Client: The target is co-chaperonin GroES from a Chloroflexota bacterium.
Target sequence: MATELKPLNDRIVIKPLQQEQVLSSGIVIPDSAKEKPQQGEVIAIGPGKRDDDGNRVPLDIEMGDRILYKKYTGQEIQIDNEDLIVLEEREVLAKLIV
Starting nanobody: EVQLVESGGGLVQPGGSLRLSCAASGSIGRILTQAWYRQAPGKGRELVAGITSGGSTYYADSVKGRFTISRDNAKNTLYLQMNSLRPEDTAVYYCAFHLAGEDGRSFVGYWGQGTLVTVSS

Structure prediction before any mutation:
Amino acid sequence: MATELKPLNDRIVIKPLQQEQVLSSGIVIPDSAKEKPQQGEVIAIGPGKRDDDGNRVPLDIEMGDRILYKKYTGQEIQIDNEDLIVLEEREVLAKLIV
Amino acid sequence: EVQLVESGGGLVQPGGSLRLSCAASGSIGRILTQAWYRQAPGKGRELVAGITSGGSTYYADSVKGRFTISRDNAKNTLYLQMNSLRPEDTAVYYCAFHLAGEDGRSFVGYWGQGTLVTVSS
Repeated sequence: MATELKPLNDRIVIKPLQQEQVLSSGIVIPDSAKEKPQQGEVIAIGPGKRDDDGNRVPLDIEMGDRILYKKYTGQEIQIDNEDLIVLEEREVLAKLIV
Repeated sequence: EVQLVESGGGLVQPGGSLRLSCAASGSIGRILTQAWYRQAPGKGRELVAGITSGGSTYYADSVKGRFTISRDNAKNTLYLQMNSLRPEDTAVYYCAFHLAGEDGRSFVGYWGQGTLVTVSS
């Protein structure tokens, strides 16, 4: 059975990417590593937040974008045994051109 | 609709190799992410390996260096090459795809039914 997720307003859903170098064998992640930007792939985007006139403001983020975000930002969710993150557009630090 | 079917599981000795395949059929639109998960008896389902839409791969630490994820987008098929298998790799392996929804702003997740891999002497 397939679940469809549609974010509201300026929210986006990302699939977080695991960084190979950060999680290697037995190394404890120091507190400073918690501040490093994390990467994710955008798999859903909202229609945009409304401005003062009620008009939608389109996002600068598109489906499939590779983005950087701060770890522990946004809302972690689990859908159908998959760990995803919901962010607001303003919580995205940058898009990576890959 | 879209169906995912895994194959390639079986019984193998420690140190052996298997190659899993996951064939997608139906109206395959835009593929976003593809991944292999596994679930051992009595445990939760865990990520094994994944591929982003742009082709970057990522792996769980427990399989890094031993497993290789790959795909053939022309055939809508995802693969997992498993080398140097260990008894702790015994699990049902599932493939999962995220496809873009019709409105171009959502995703729909699909799972296969799973293929059993047993690693035992």
Every structure and binding effect discussed here is computed, a model's reasonable guess at best, and none of it has been measured.

Client: Numbering runs sequentially along each chain. The first mutant carries S56Y and G109S. S56, in CDR2, hydrogen-bonds the target's R66; G109, in CDR3, only lightly meets the target's A2 and T3. What is the change in predicted affinity?

Consultant: Predicted affinity falls. Y56 now covers the target's L17, Q18 and Q21 and hydrogen-bonds the backbone of Q18, while S109 pairs backbone to backbone with T3 and reaches D80. Those contacts look richer, so they don't explain the drop. The starting design stays the best design so far.

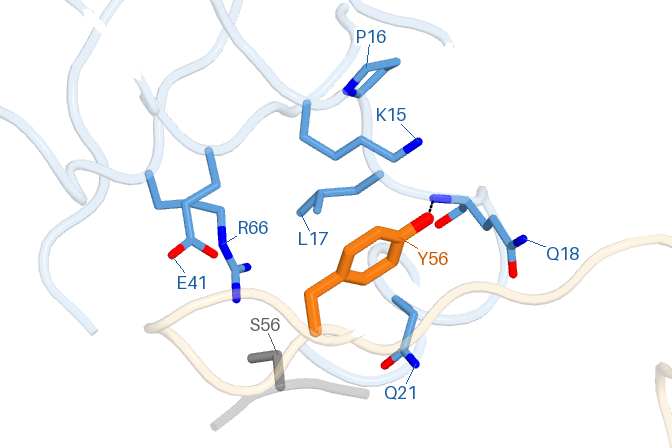
S56Y, with the target's L17, Q18, Q21 and R66 among the residues drawn. Here and below, any dashes link polar atoms that lie close in one sampled model; the text goes by what most predictions agree on, which may be fewer bonds.

Client: Next, T33I with F107L. T33, in CDR1, rests on the target's K15. F107, in CDR3, pairs backbone to backbone with L5 and sits against the target's L5, I43 and L84. Does this mutant improve binding over the best design so far?

Consultant: No, predicted binding declines, and by a wide margin. Neither new residue can be placed with confidence, so there are no contacts to explain the result, and the two mutations can't be separated. Neither is kept.

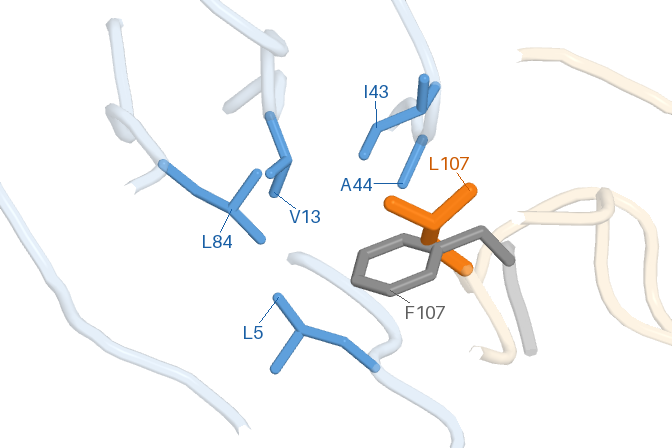
F107L laid onto the earlier design's pose, with the target's L5, V13, I43, A44 and L84.

Client: Take four together: Q34N, S56N, H98L and R105Y. Q34, in CDR1, has no steady target contact, and S56 bonds R66. In CDR3, H98 packs against the target's I43 and E82 and hydrogen-bonds E82, while R105 pairs with the backbone of I45 and lies over I45 and P47. How does the mutant rank?

Consultant: Far below the best design so far, by prediction. No reliable placement emerges for any of the four. One plausible factor is H98L, since leucine can't hydrogen-bond the acidic E82 through its side chain, but the bundle hides each mutation's share. The starting design remains the reference.

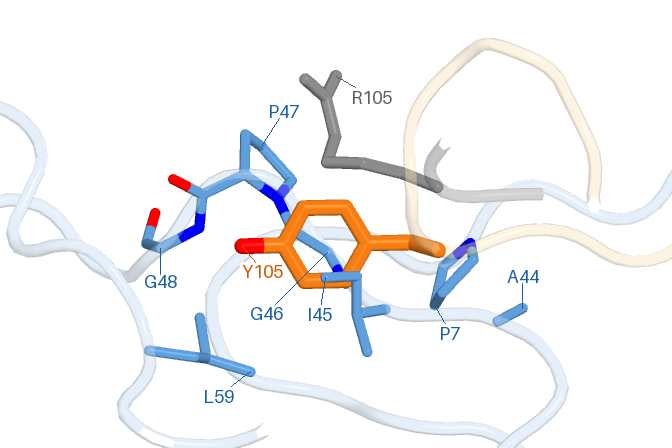
R105Y laid onto the earlier design's pose, with the target's I45, G46 and P47 among the residues drawn.

Client: What if the binder carries G109S alone? G109 makes only that light contact with the target's A2 and T3.

Consultant: It is likely much worse than the best design so far. The model finds no trustworthy position for S109. Glycine is uniquely flexible, so even a small side chain may disturb the loop, though that is an inference. G109 stays.

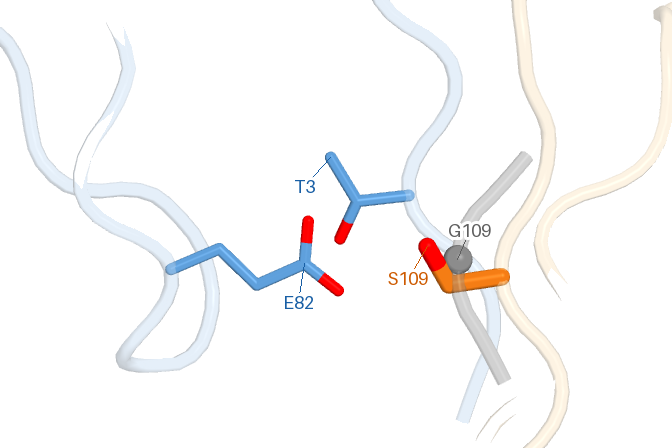
G109S, with the target's T3 and E82.

Client: Now F107V alone, replacing the aromatic ring that lies against the target's L5, I43 and L84. Is binding preserved, improved or reduced?

Consultant: Improved, according to the prediction. V107 keeps the backbone pairing with L5 and packs on the target's I43 and A44, giving up side-chain contact with L5 and L84. Valine is still greasy, which suits these neighbors, but the contacts don't show why it should beat phenylalanine. F107V is carried forward.

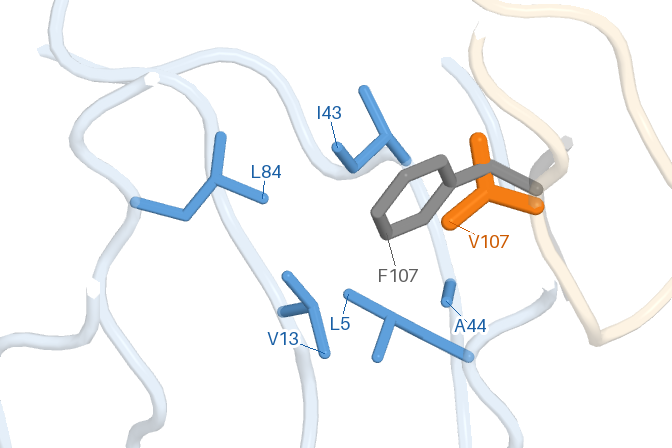
F107V, with the target's L5, V13, I43, A44 and L84.

Client: On that background, consider D103Y with S106K, both in CDR3. D103 sits near the target's E4, a like charge. S106 hydrogen-bonds E4 and packs on E4 and K6. What is the impact?

Consultant: Strongly negative, most likely. Neither replacement settles into a dependable position. K106 would bring a positive charge near the target's K6, a possible problem, but E4 is close by too, so charge alone doesn't settle the matter. Both mutations are dropped.

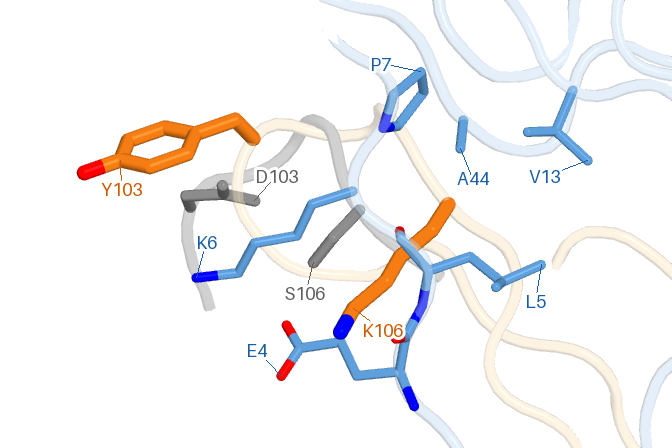
S106K and D103Y laid onto the earlier design's pose, with the target's E4 and K6 among the residues drawn.

Client: Another mutant combines S53N, D103E, G104A and Y110F. S53, in CDR2, bonds the target's E41 through both backbone and side chain. In CDR3, D103 lies near E4, G104 grazes M63, and Y110 packs on A2. How does predicted affinity change?

Consultant: Predicted affinity falls sharply. With no confident placement for any of the four, the contacts offer no explanation, and no single mutation can be blamed. The F107V mutant remains the best design so far.

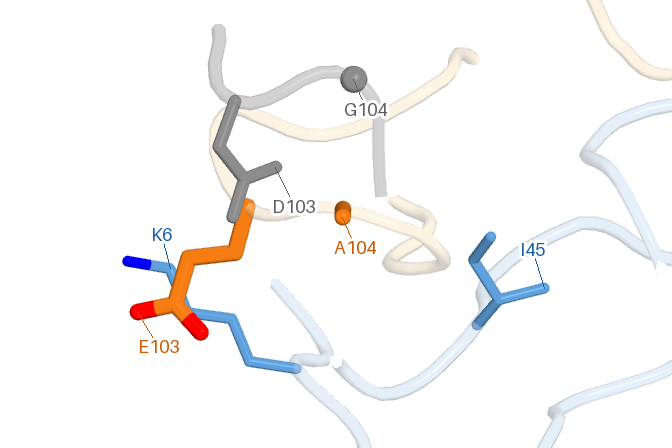
D103E and G104A laid onto the earlier design's pose, with the target's K6 and I45.

Client: Try T33I, S56Y, H98K and V107F, the last restoring the original phenylalanine. T33 touches the target's K15, S56 bonds R66, H98 packs on I43 and bonds E82, and V107 covers I43 and A44 while pairing with L5's backbone. Has binding improved?

Consultant: Yes, predicted binding improves. I33 now packs on the target's K15, I43 and E82. Y56 covers L17 and bonds the backbone of Q18, and F107 spans L5, I43, A44 and L84, still paired with L5. K98 lies only loosely near I43 and E82. Larger, greasier side chains probably cover more of the surface, though no mutation is isolated. All four are carried forward.

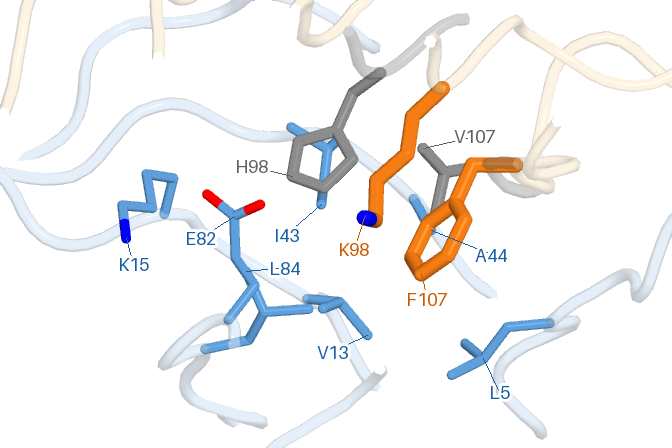
V107F and H98K, with the target's L5, I43, A44, E82 and L84 among the residues drawn.

Client: Where would T52R, G101R, S106Y and V108H rank together? T52, in CDR2, packs on the target's K15 and E41 and hydrogen-bonds E41. In CDR3, G101 lightly meets E4, S106 bonds E4 and packs on E4 and K6, and V108 packs on A2 and E4.

Consultant: Far below the best design so far, by prediction. None of the new side chains finds a credible place. V108H puts a more polar group where valine met the small, greasy A2, which may hurt, but four changes at once leave the cause open. None is kept.

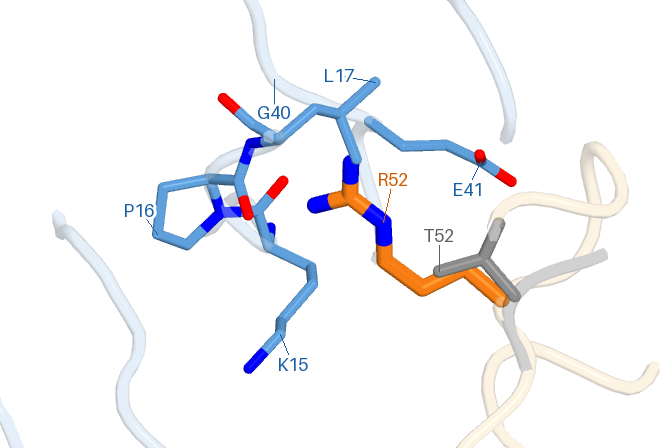
T52R laid onto the earlier design's pose, with the target's K15, L17 and E41 among the residues drawn.

Client: Were the binder to carry R105Y alone, how would it fare? R105 pairs with the backbone of the target's I45 and packs on I45 and P47.

Consultant: Likely worse than the best design so far. Y105 keeps the pairing and still covers I45 and P47, adding G46, while the binder's A100 gains M63. The listed contacts therefore don't explain the loss. R105 stays.

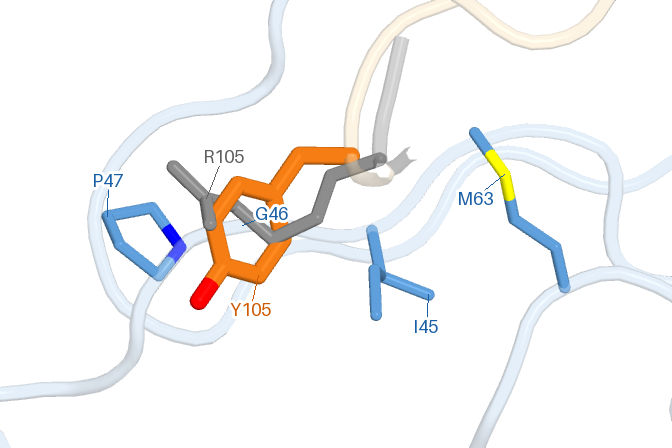
R105Y, with the target's I45, G46, P47 and M63.

Client: Then Y56N with D103R. Y56 packs on the target's L17 and hydrogen-bonds Q18's backbone; D103 still faces the like charge of E4. Is binding preserved, improved or reduced?

Consultant: Greatly reduced, by prediction. N56 still touches L17 but loses the bond to Q18, and R103 makes no steady contact, even with the opposite charge of E4 nearby. Asparagine's shorter side chain probably gives less cover, though the pair can't be untangled. Y56 and D103 stay.

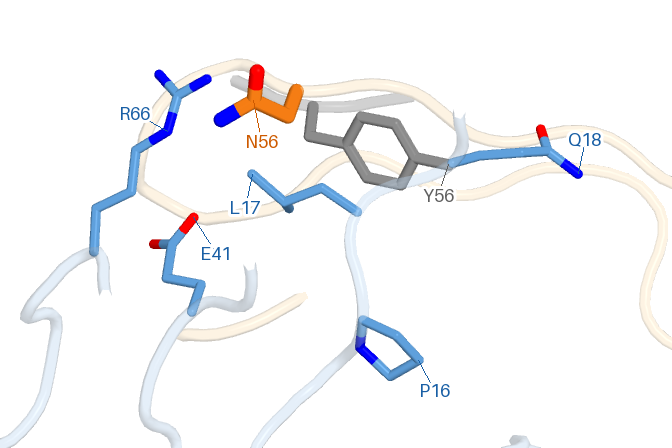
Y56N, with the target's L17, Q18 and R66 among the residues drawn.

Client: How would you describe the impact of R105V, at the position resting on I45 and P47?

Consultant: Strongly negative, most likely. V105 keeps the backbone pairing with the target's I45 but loses P47, and the binder's S106 no longer packs on E4. A100 gains M63 and D103 gains a salt bridge with K6, apparently without making up for it. Valine is shorter than arginine, which probably costs reach. The mutation is dropped.

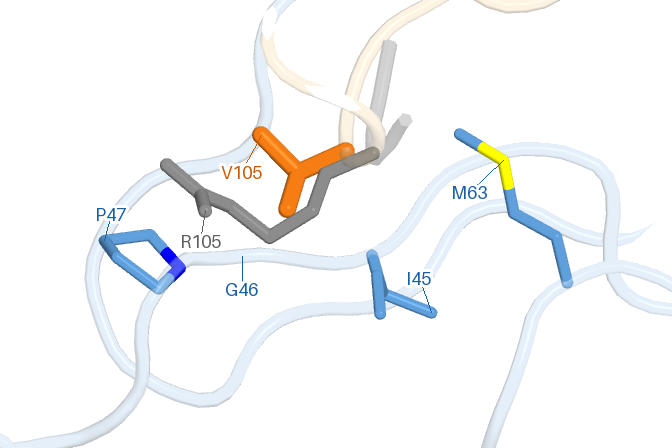
R105V, with the target's I45, G46, P47 and M63.

Client: Consider R30Y, Y58F, F107Y and V108G. R30, in CDR1, bonds M63's backbone and packs on M63. Y58, in CDR2, packs on the target's K15 and E82 and bonds E82. F107 covers L5, I43, A44 and L84, and V108 meets A2 and E4. What happens to predicted affinity?

Consultant: Predicted affinity falls steeply, and the binder docks differently. Y107 lands on the target's Q39, F58 on I43, and Y30 and G108 have no steady contact. Tyrosine's hydroxyl may suit the greasy patch under F107 poorly, but nothing isolates it. The best design so far is unchanged.

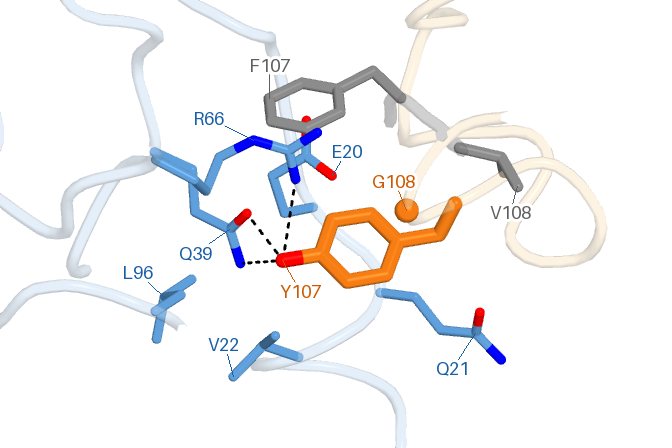
F107Y and V108G, with the old binder laid onto the new pose and the target's Q39 and R66 among the residues drawn.

Client: Does L32G, A100S, D103E and R105A together improve binding? L32, in CDR1, packs on the target's I43 and M63. In CDR3, A100 grazes M63, D103 sits near E4, and R105 holds I45 and P47.

Consultant: No, predicted binding declines, again by a large margin, and the pose shifts. G32 barely meets D60, E103 barely meets R90, and S100 and A105 have no steady contact. Trimming L32 and R105 removes bulk that covered the target, a likely contributor, but the bundle gives no proof. All four are dropped.

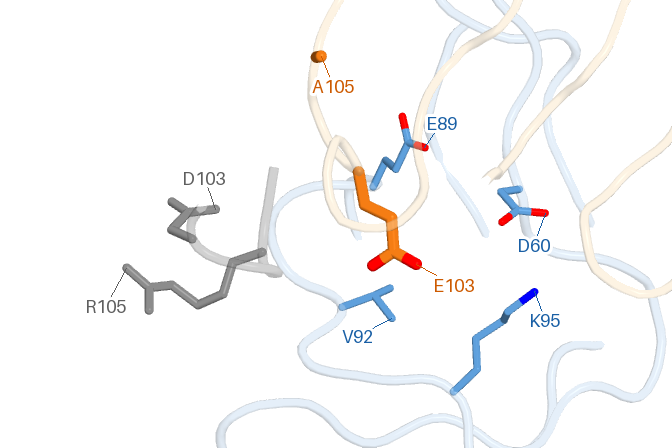
R105A and D103E, with the old binder laid onto the new pose and the target's D60, E89, V92 and K95.

Client: How should A35N with Y110W be ranked? A35, in CDR1, lightly touches the target's E82, and Y110 packs on A2.

Consultant: Above the best design so far, by prediction. N35 hydrogen-bonds E82, and W110 still covers A2. The binder's L47 gains contact with E82, while Y37 loses its bond there and Y58 its packing. Asparagine's polar side chain suits acidic E82, a plausible gain, though the two mutations arrive together. Both are carried forward.

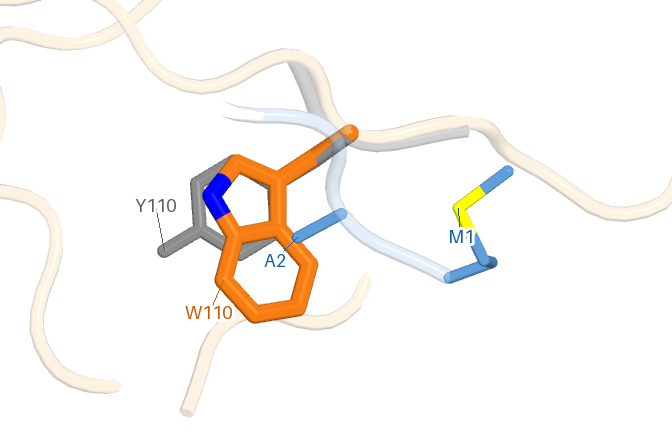
Y110W, with the target's M1 and A2.

Client: Now Y58Q with K98L. Y58 packs on the target's K15 and bonds E82; K98 now forms a salt bridge with E82. How would this mutant fare?

Consultant: Likely far worse than the best design so far. Q58 bonds both K15 and E82, but L98 only brushes E82. L47 loses E82, and S53 loses its backbone bond to E41. Losing the salt bridge is a likely cost, since leucine carries no charge, though Y58Q may contribute. Neither is kept.

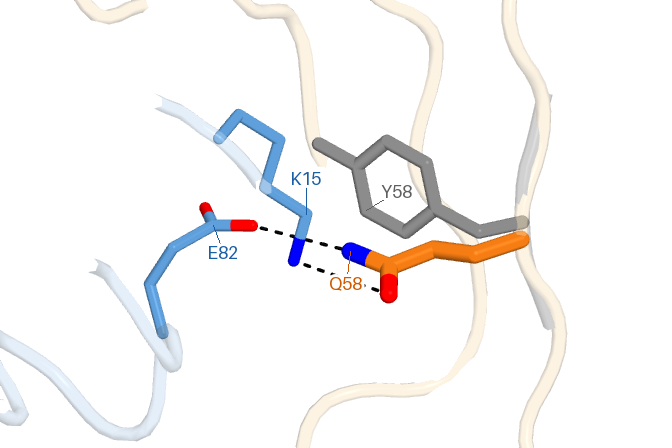
Y58Q, with the target's K15 and E82.

Client: Is binding preserved, improved or reduced by S53N alone, where serine bonds the target's E41 through backbone and side chain?

Consultant: Preserved, as predicted. N53 keeps the backbone bond to E41 and loses the side-chain one, so that second bond probably adds little. With no gain, S53 stays in the best design so far.

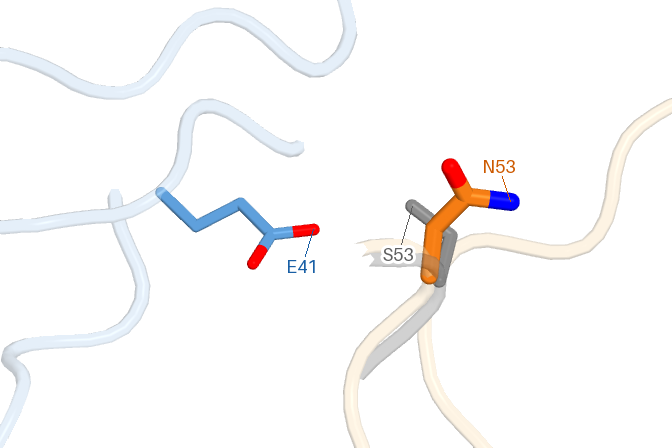
S53N, with the target's E41.

Client: What is the impact of R105V again, now with N35 and W110 present? R105 still pairs with I45 and packs on I45 and P47.

Consultant: Strongly negative once more, most likely. V105 keeps I45 and loses P47; L47 loses E82 and S106 its packing on E4, while A100 gains M63 and D103 bridges to K6. The shorter side chain remains the likeliest reason. R105 stays.

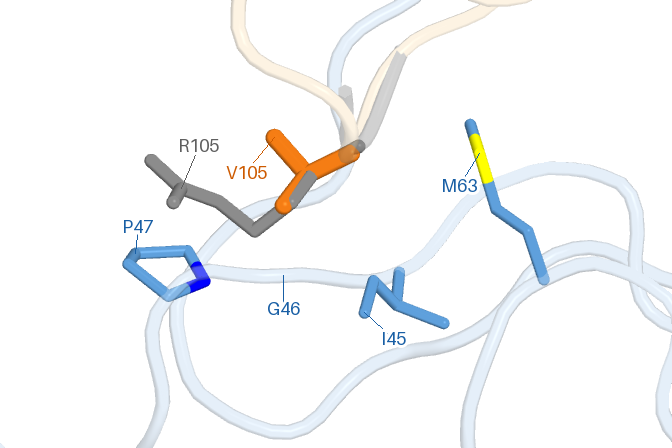
R105V in the later background, with the target's I45, G46, P47 and M63.

Client: Finally for this background, Y56W, G101H, D103E and S106H. Y56 covers the target's L17 and Q18 and bonds Q18's backbone. G101 grazes E4, D103 faces E4, and S106 bonds E4 and packs on E4 and K6. How does predicted affinity change?

Consultant: Predicted affinity falls. W56 covers L17 and R66 but loses Q18, and H106 keeps its packing without the bond to E4. H101 still only grazes E4, and E103 has no steady contact. F107 also loses its pairing with L5 and its packing on A44 and L84, a likely cost, though its trigger is unclear. None is kept.

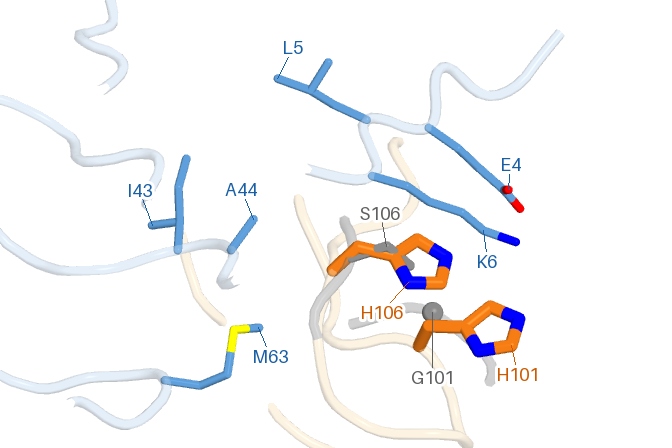
S106H and G101H, with the target's E4, K6 and I43 among the residues drawn.

Client: Which design is best overall?

Consultant: The A35N and Y110W mutant, which differs from the start by T33I, A35N, S56Y, H98K and Y110W. It is predicted to bind far better than the starting design.
Final design: EVQLVESGGGLVQPGGSLRLSCAASGSIGRILIQNWYRQAPGKGRELVAGITSGGYTYYADSVKGRFTISRDNAKNTLYLQMNSLRPEDTAVYYCAFKLAGEDGRSFVGWWGQGTLVTVSS

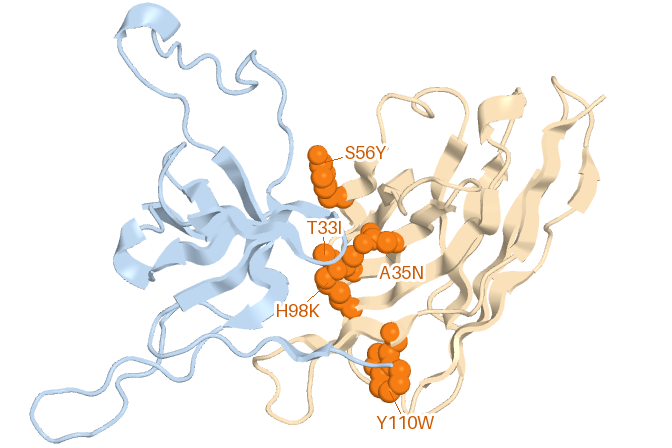
The whole final complex, target pale blue and binder pale orange, with the side chains that differ from the start as orange spheres.

Client: So what does this target want from a binder?

Consultant: The predictions favor a greasy residue at 107 against the target's L5, I43, A44 and L84. Phenylalanine and valine both serve; leucine and tyrosine appear only in failing combinations. At 105 they favor arginine over I45 and P47: valine fails badly twice, and tyrosine alone is also worse. Around the target's E82, polar or positive partners look best, with N35, Y58 and K98 in the final design; leucine at 98 fails in both combinations tried. At 56, tyrosine over L17 and Q18 belongs to the best design, while asparagine and tryptophan occur only in losing groups. I33 and W110 also come with winning groups, so their own worth is unproven.

S53 tolerates asparagine, so its side chain matters little. Glycine is best left at 109, since serine alone is predicted to be very harmful. S106, beside E4 and K6, is best left small and polar: lysine, tyrosine and histidine all sit in losing mutants. D103 faces the like charge of E4, yet no replacement tried there has come out ahead, always in company with other changes. Above all, avoid trimming the side chains that cover the greasy strand residues, and avoid giving up charge pairing at E82.